Engineer: The target is a cupin domain-containing protein from Bacteroidota: MNVFHQLESTPEKEIFGGWFGRMIHGENMTISYFRAKAGSILPRHSHPHEQISTVLEGELELTIGEETRICRLGDVAVIPSNVEHQARALTDVRVMDVFAPVREDYR

The starting antibody Fv, with HC and LC each numbered sequentially: VH: QVQLQESGPGLVKPSQTLSLTCTVSAYLINISYNWNWIRQHPGKGLEWIGYIDYSGSTYYNPSLKSRVTISRDTSKNQFSLKLSSVTAADTAVYYCARGQKSDPFDSWGQGTTLTVSS VL: DIQMTQSPSSLSASVGDRVTITCRASQNIRRVLAWYQQKPGKVPKPLIYSASYLQSGVPSRFSGSGSGTDFTLTISSLQPEDVATYFCHQAKSDTHTFGAGTKLELK

This is the structural model for those sequences.
Amino acid sequence: MNVFHQLESTPEKEIFGGWFGRMIHGENMTISYFRAKAGSILPRHSHPHEQISTVLEGELELTIGEETRICRLGDVAVIPSNVEHQARALTDVRVMDVFAPVREDYR
Amino acid sequence: QVQLQESGPGLVKPSQTLSLTCTVSAYLINISYNWNWIRQHPGKGLEWIGYIDYSGSTYYNPSLKSRVTISRDTSKNQFSLKLSSVTAADTAVYYCARGQKSDPFDSWGQGTTLTVSS
Amino acid sequence: DIQMTQSPSSLSASVGDRVTITCRASQNIRRVLAWYQQKPGKVPKPLIYSASYLQSGVPSRFSGSGSGTDFTLTISSLQPEDVATYFCHQAKSDTHTFGAGTKLELK
């Protein structure tokens, strides 16, 4: 298992239309660096993985359960296991997500 | 909360085609998730039949693949199972269920009993 | 095609007993294994995902362990409401496989 990674040399995957991620997997966690263009929508969904999302660039409209916030650089959201969420990029965005356990579907 | 409900005839004669429909409410089947059919033989375990995903792509259990078609009608928010050339061995409770790839099935219908009777 | 071998097929235990149920995969499935509980006349209910993570609302007396090919579900202190059939489920491949089930009864 490689323990050192270079993000820019990590392959980018399109997970949903308009959402492109670079993934690093440990044994118990996945970290994902997403980018999306303004207007991109990640539709409402849930998963058993707990997720922590932080905005690195731009403005992201994030809905968790029934609560909606516009998130910007330095804003951090915790998405509990199996809680429905969705996102809309209001500008071009870059977002870092951490998942536990590993997102096997992202491999 | 998403709800799934199976419907179908209950009784099918040998060699006929079984046809079941799952009606989904409170979530659109073309948004996300895999939409599965699972069956459970009397007093026995679970057998995954196949799924249709949110994009319309289908995947089937290799042991049933030659007899199975899963389809959907997004305008009615339904997905359906057809199983051809049924025999008594196809008698089971049939469930529809939802799940993300690699995740457990998080929502199940209540199941519908299908009996193949000569 | 990944086969799941579950044992034992049935088991009787007393309230307060530690119960162990095992599943073996025919090939490496990493940690992509779920456990389900099915009470008589009811639909299966997920208990454990990713081999060892409890679903929300599942009592802490349930635990899962293992990776690769060998997996265990443990009930640390059996309660009357735990009488059920338990199934393992591999979701690593595009074709899903369940174990044959373990019927758990009270002595």

Analyst: All structures and binding outcomes here come from computation, not measurement.

Engineer: The first candidate has HC I to E at position 31 and Y to N at position 59. How does it compare with the start?

Analyst: It is a predicted gain and becomes the reference. In CDR-H1, E31 rests against target P43 as I31 did, while neither residue at CDR-H2 position 59 has a steady target contact. The contacts don't explain the gain.

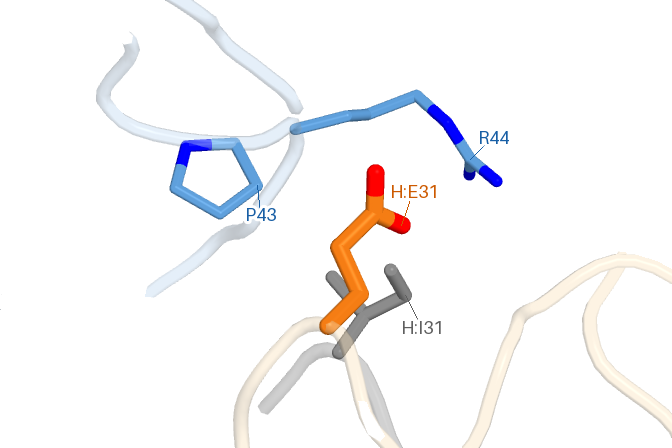
HC I to E at position 31 near target P43 and R44, with the old side chain gray, the new orange and target residues blue. Throughout, dashed lines are the polar contacts of just the one model drawn; some don't hold up in repeat predictions, and the text doesn't count them.

Engineer: What about HC E to V at position 31, Q to E at 100 and S to K at 102?

Analyst: Predicted affinity decreases sharply. In the reference, E31 meets target P43, and in CDR-H3, Q100 grazes target H45 and S46 while S102 lies against target E104 and D105. The candidate has no reliable pose, so the cause is unclear.

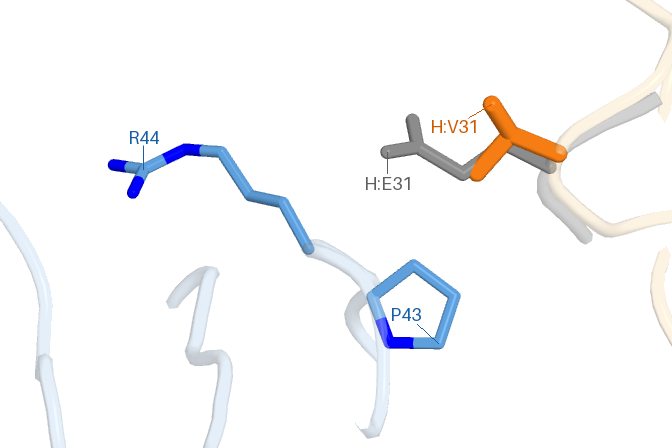
HC E to V at position 31, beside target P43 and R44.

Engineer: And HC D to T at position 103?

Analyst: It scores about level, so the reference stays. Either small polar side chain sits against target P48, though HC Y33 loses a hydrogen bond to target S46.

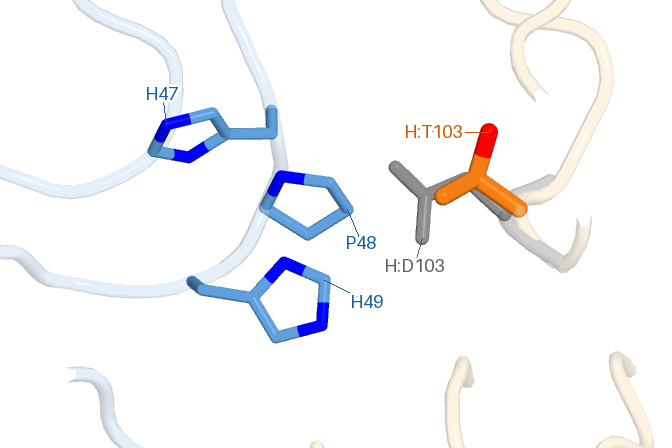
HC D to T at position 103, with target H47, P48 and H49.

Engineer: Next is HC R to P at position 98, with LC Y to W at 49 and S to K at 50.

Analyst: That scores far below the reference, without a dependable pose. HC R98 only brushed target S46, but LC framework residue Y49 hydrogen-bonded to the backbone of target P48 and, like LC S50, leaned on target P101. Larger side chains may crowd those prolines, or the new proline may distort CDR-H3.

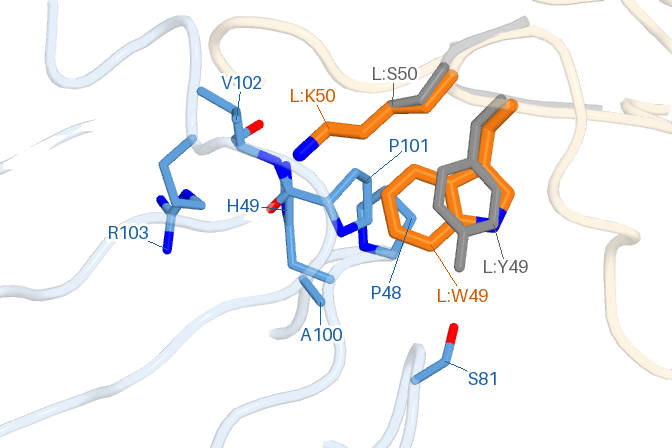
LC Y to W at position 49 and S to K at 50, overlaid on the earlier pose near target P48 and P101.

Engineer: How about HC S to A at position 32, S to K at 102 and D to L at 103?

Analyst: Predicted affinity increases greatly, making this the reference. Position 32 trades a faint contact with target H45 for faint ones with target F16 and P43. K102 keeps serine's contacts with target E104 and D105, and L103 extends from target P48 to H49. A positive charge near acids and a leucine against rings plausibly outweigh small losses elsewhere, but the credit is shared.

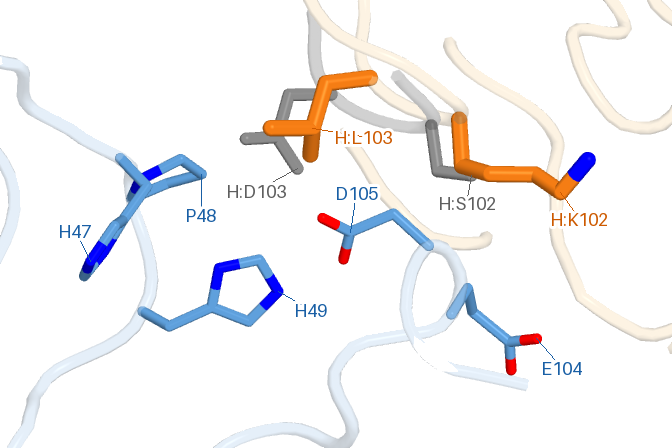
HC D to L at position 103 and S to K at 102, with target P48, H49, E104 and D105.

Engineer: What of HC Y to N at position 33 with LC S to N at 56?

Analyst: The pair is expected to hurt badly. HC Y33 lay against target H45 and hydrogen-bonded to the backbone of target S46, whereas asparagine holds no steady contact, probably for lack of reach. LC position 56 only skims the target around N82 either way.

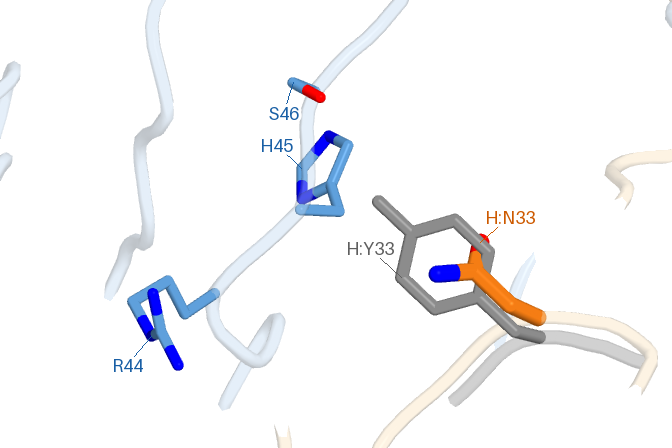
HC Y to N at position 33, facing target R44, H45 and S46.

Engineer: Then HC E to V at position 31 and A to G at 32?

Analyst: This is a predicted loss. V31 still meets target P43, but G32 gives up alanine's light contacts. LC R31 gains a salt bridge to target E104, yet HC K102 loses that residue and HC L103 leaves target P48 and H49, suggesting a shifted fit.

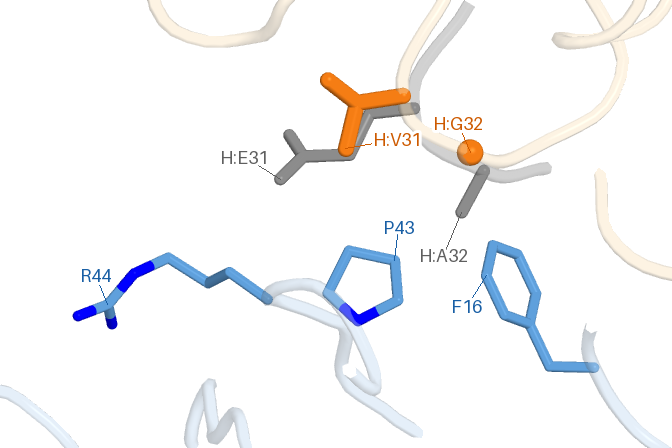
HC E to V at position 31 and A to G at 32, near target F16 and P43.

Engineer: And HC Y to G at position 33 with Q to E at 100?

Analyst: They are predicted to impair binding severely, and no trustworthy pose emerges. Both original residues hydrogen-bonded to the backbone of target S46. Glycine removes the ring against target H45, and glutamate lacks glutamine's side-chain hydrogen donor, so either could matter.

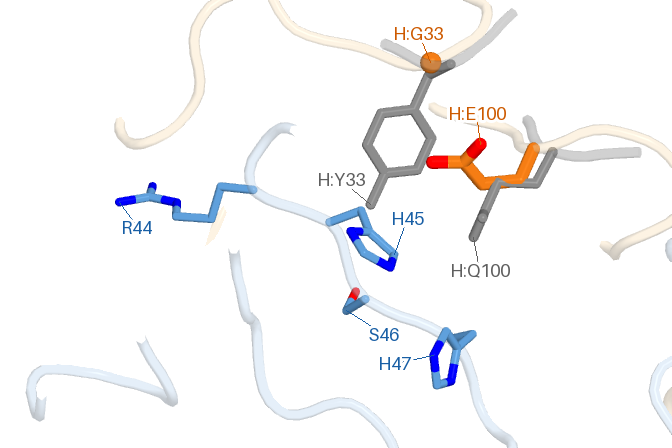
HC Y to G at position 33 and Q to E at 100, by target H45 and S46.

Engineer: What does LC Y to E at position 49 do alone?

Analyst: It brings a large predicted loss, with the pose unresolved. Tyrosine covered target P48 and P101 and bonded to the former's backbone. A charged carboxylate is probably a poor partner for those nonpolar rings.

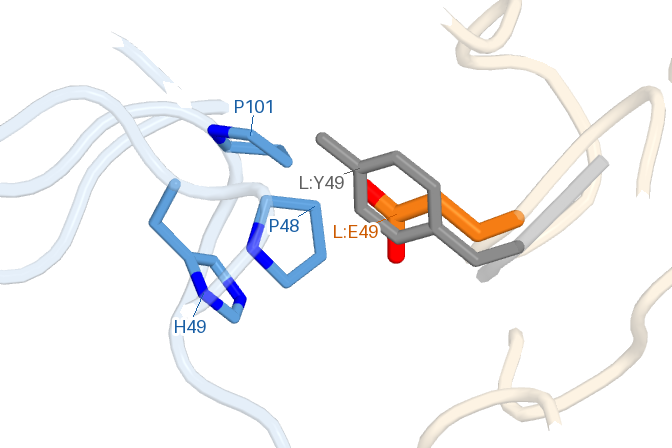
LC Y to E at position 49, with target P48, H49 and P101.

Engineer: Now HC Y to F at position 27 and R to T at 98, plus LC Y to M at 53?

Analyst: The candidate scores far below the reference and has no convincing pose. HC Y27 hydrogen-bonded to the backbone of target R44, and LC Y53 bonded to target N28 while resting on target P101. Losing both hydroxyls may matter, though replacing HC R98, at the fringe of target S46, could too.

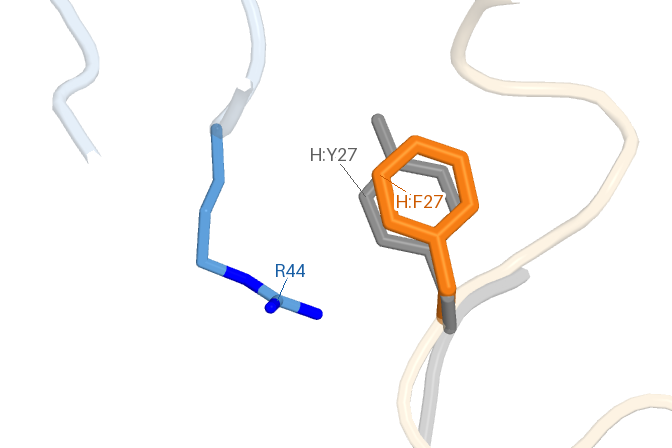
HC Y to F at position 27, overlaid on the earlier pose beside target R44.

Engineer: How do LC R to S at position 31 and V to A at 32 fare?

Analyst: Predicted affinity decreases steeply. In CDR-L1, S31 meets target E104 more fully than arginine did, but A32 loses valine's contact with it. HC K102 also leaves target E104, and HC L103 moves from target P48 and H49 to D105. The smaller residues may let CDR-H3 slip.

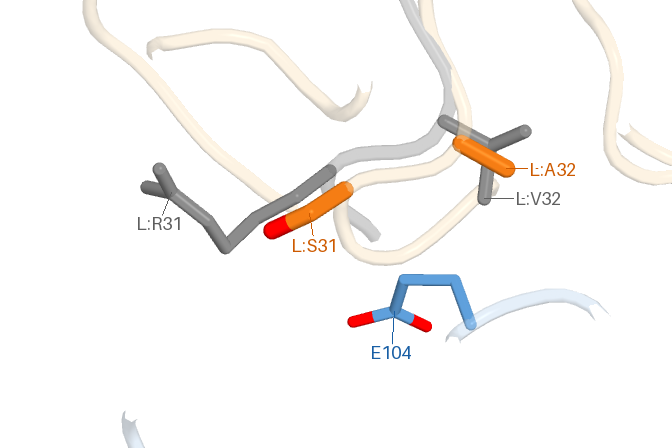
LC R to S at position 31 and V to A at 32, around target E104.

Engineer: And HC Y to D at position 27 with LC V to Y at 32?

Analyst: That is expected to hurt greatly, and the pose is uncertain. Aspartate may be too short to replace tyrosine along target R44, while tyrosine may be too bulky for valine's place against target E104.

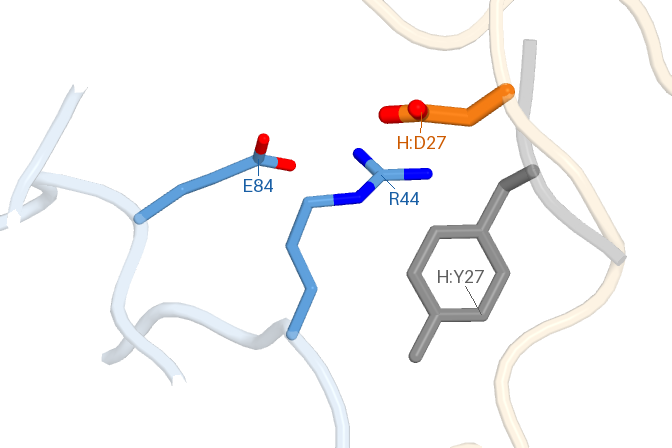
HC Y to D at position 27, overlaid on the earlier pose near target R44 and E84.

Engineer: What about HC Y to D at position 33 and LC R to Q at 30?

Analyst: A heavy predicted loss follows, with no reliable pose. The ring against target H45 goes, as does the charge that LC R30 used for a salt bridge with target E104. Easing its likely repulsion from target R107 apparently cannot compensate.

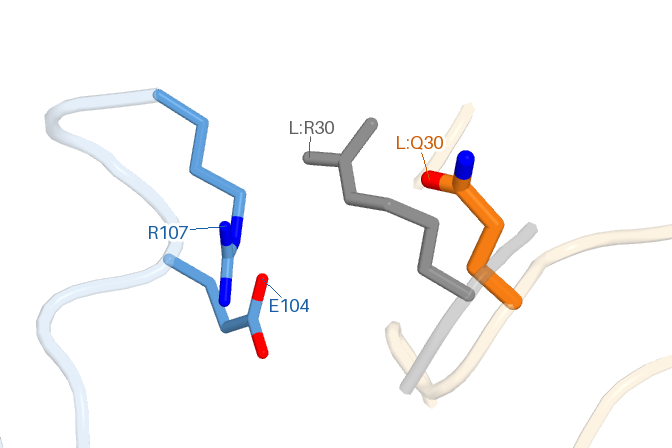
LC R to Q at position 30, with target E104 and R107.

Engineer: And at those sites, HC Y to S at position 33 and LC R to H at 30?

Analyst: These too score far below the reference, without a settled pose. Serine's hydroxyl probably falls short of target S46, and mostly neutral histidine is a weak substitute for arginine beside target E104.

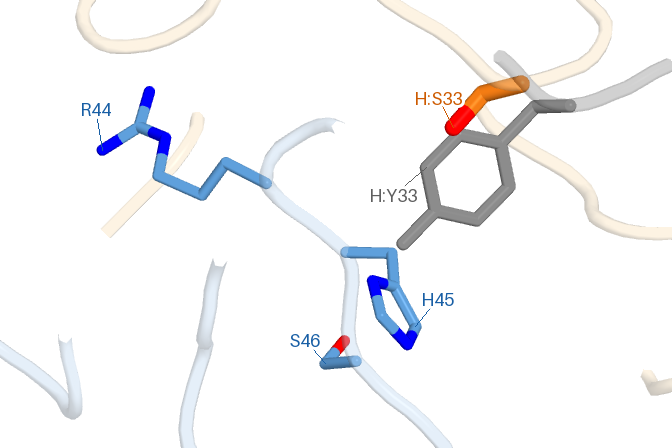
HC Y to S at position 33, near target H45 and S46.

Engineer: What happens with HC Y to F at position 33 and LC Y to R at 53?

Analyst: They are predicted to impair binding strongly. HC F33 stays against target H45 and LC R53 against target P101, but the hydrogen bonds to target S46 and N28 disappear. That suggests at least one tyrosine supplies more than packing.

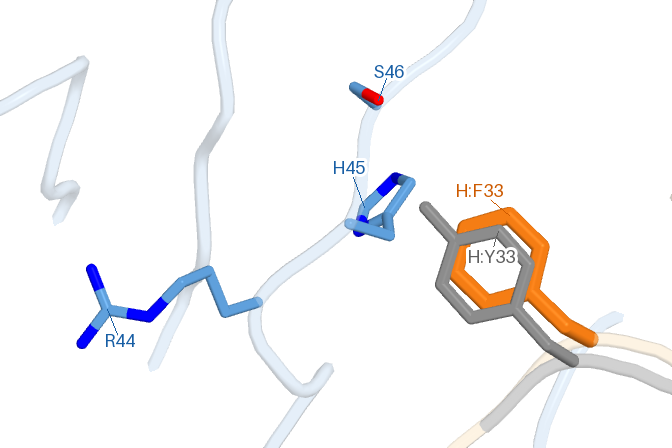
HC Y to F at position 33, alongside target H45 and S46.

Engineer: Next, HC A to L at position 32 with LC K to Y at 92?

Analyst: This is expected to help and becomes the reference. Where alanine only grazed the target, HC L32 settles against target F16 and H45. Neither residue at LC 92, in CDR-L3, has a steady target contact, so nonpolar filling is the likelier cause, though it isn't isolated.

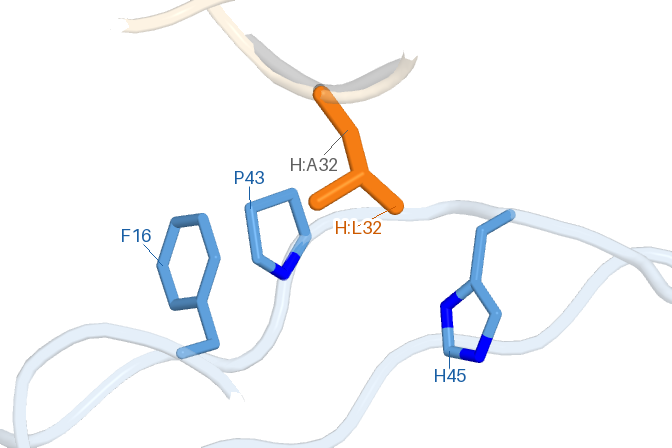
HC A to L at position 32, among target F16, P43 and H45.

Engineer: What if HC reverts, K to S at position 102 and L to D at 103?

Analyst: Predicted affinity decreases markedly. S102 keeps target D105 but loses E104, and D103 keeps target P48 but loses H49. Contacts regained by HC K101 and LC S50 don't offset this, supporting lysine and leucine as a pair.

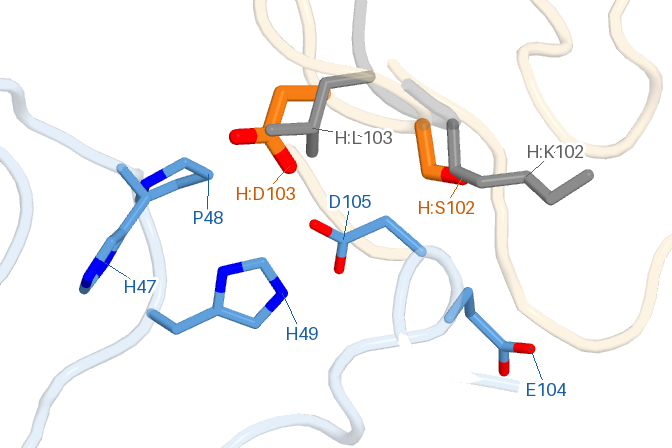
HC L to D at position 103 and K to S at 102, with target P48, H49, E104 and D105.

Engineer: And HC L to M at position 32?

Analyst: It scores above the reference and is carried forward. Methionine retains target F16 and H45 and adds L42 and P43. Its longer, flexible chain presumably fits this largely nonpolar patch better.

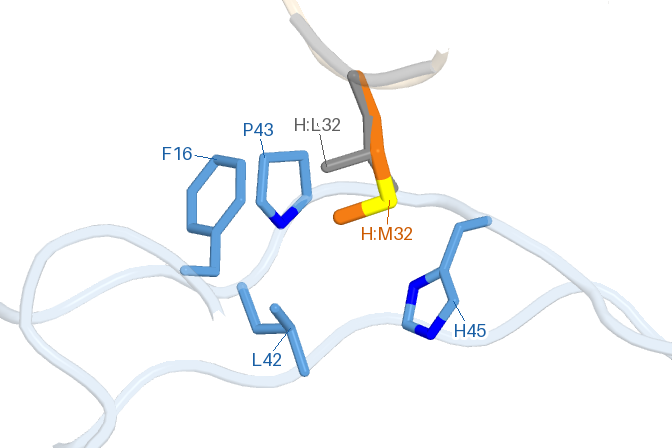
HC L to M at position 32, with target F16, L42, P43 and H45.

Engineer: Which design is best overall?

Analyst: That last candidate, which scores far above the start with a confidently modelled interface. It carries HC E31, M32, N59, K102 and L103, plus LC Y92: VH: QVQLQESGPGLVKPSQTLSLTCTVSAYLINEMYNWNWIRQHPGKGLEWIGYIDYSGSTNYNPSLKSRVTISRDTSKNQFSLKLSSVTAADTAVYYCARGQKKLPFDSWGQGTTLTVSS VL: DIQMTQSPSSLSASVGDRVTITCRASQNIRRVLAWYQQKPGKVPKPLIYSASYLQSGVPSRFSGSGSGTDFTLTISSLQPEDVATYFCHQAYSDTHTFGAGTKLELK

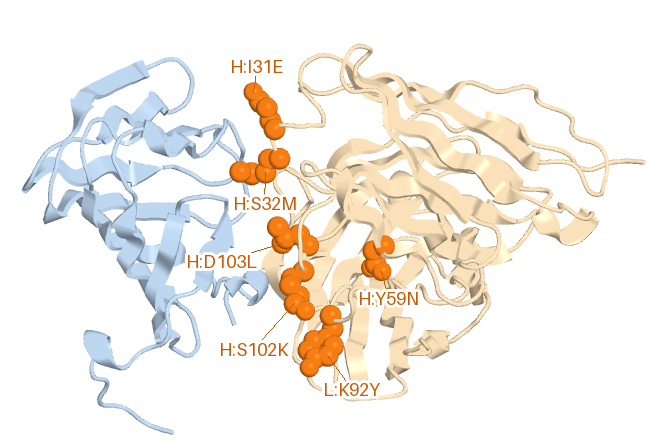
The final complex, target pale blue and binder pale orange, with side chains that differ from the start as orange spheres.

Engineer: What does this target want from a binder?

Analyst: The predictions favor a long, flexible nonpolar side chain at HC 32 against target F16, L42, P43 and H45. They also favor positive HC K102 beside target E104 and D105, paired with nonpolar HC L103 on target P48 and H49.

They favor keeping tyrosines at HC 27 and 33 for the target backbone at R44 and S46, and at LC 49 and 53 over the target prolines. HC Q100 at target S46 and LC R30 and V32 at target E104 also look worth keeping. Avoid an acid at LC 49, shrinking HC 33, or stripping these tyrosine hydroxyls, bearing in mind that most losses involve several replacements at once.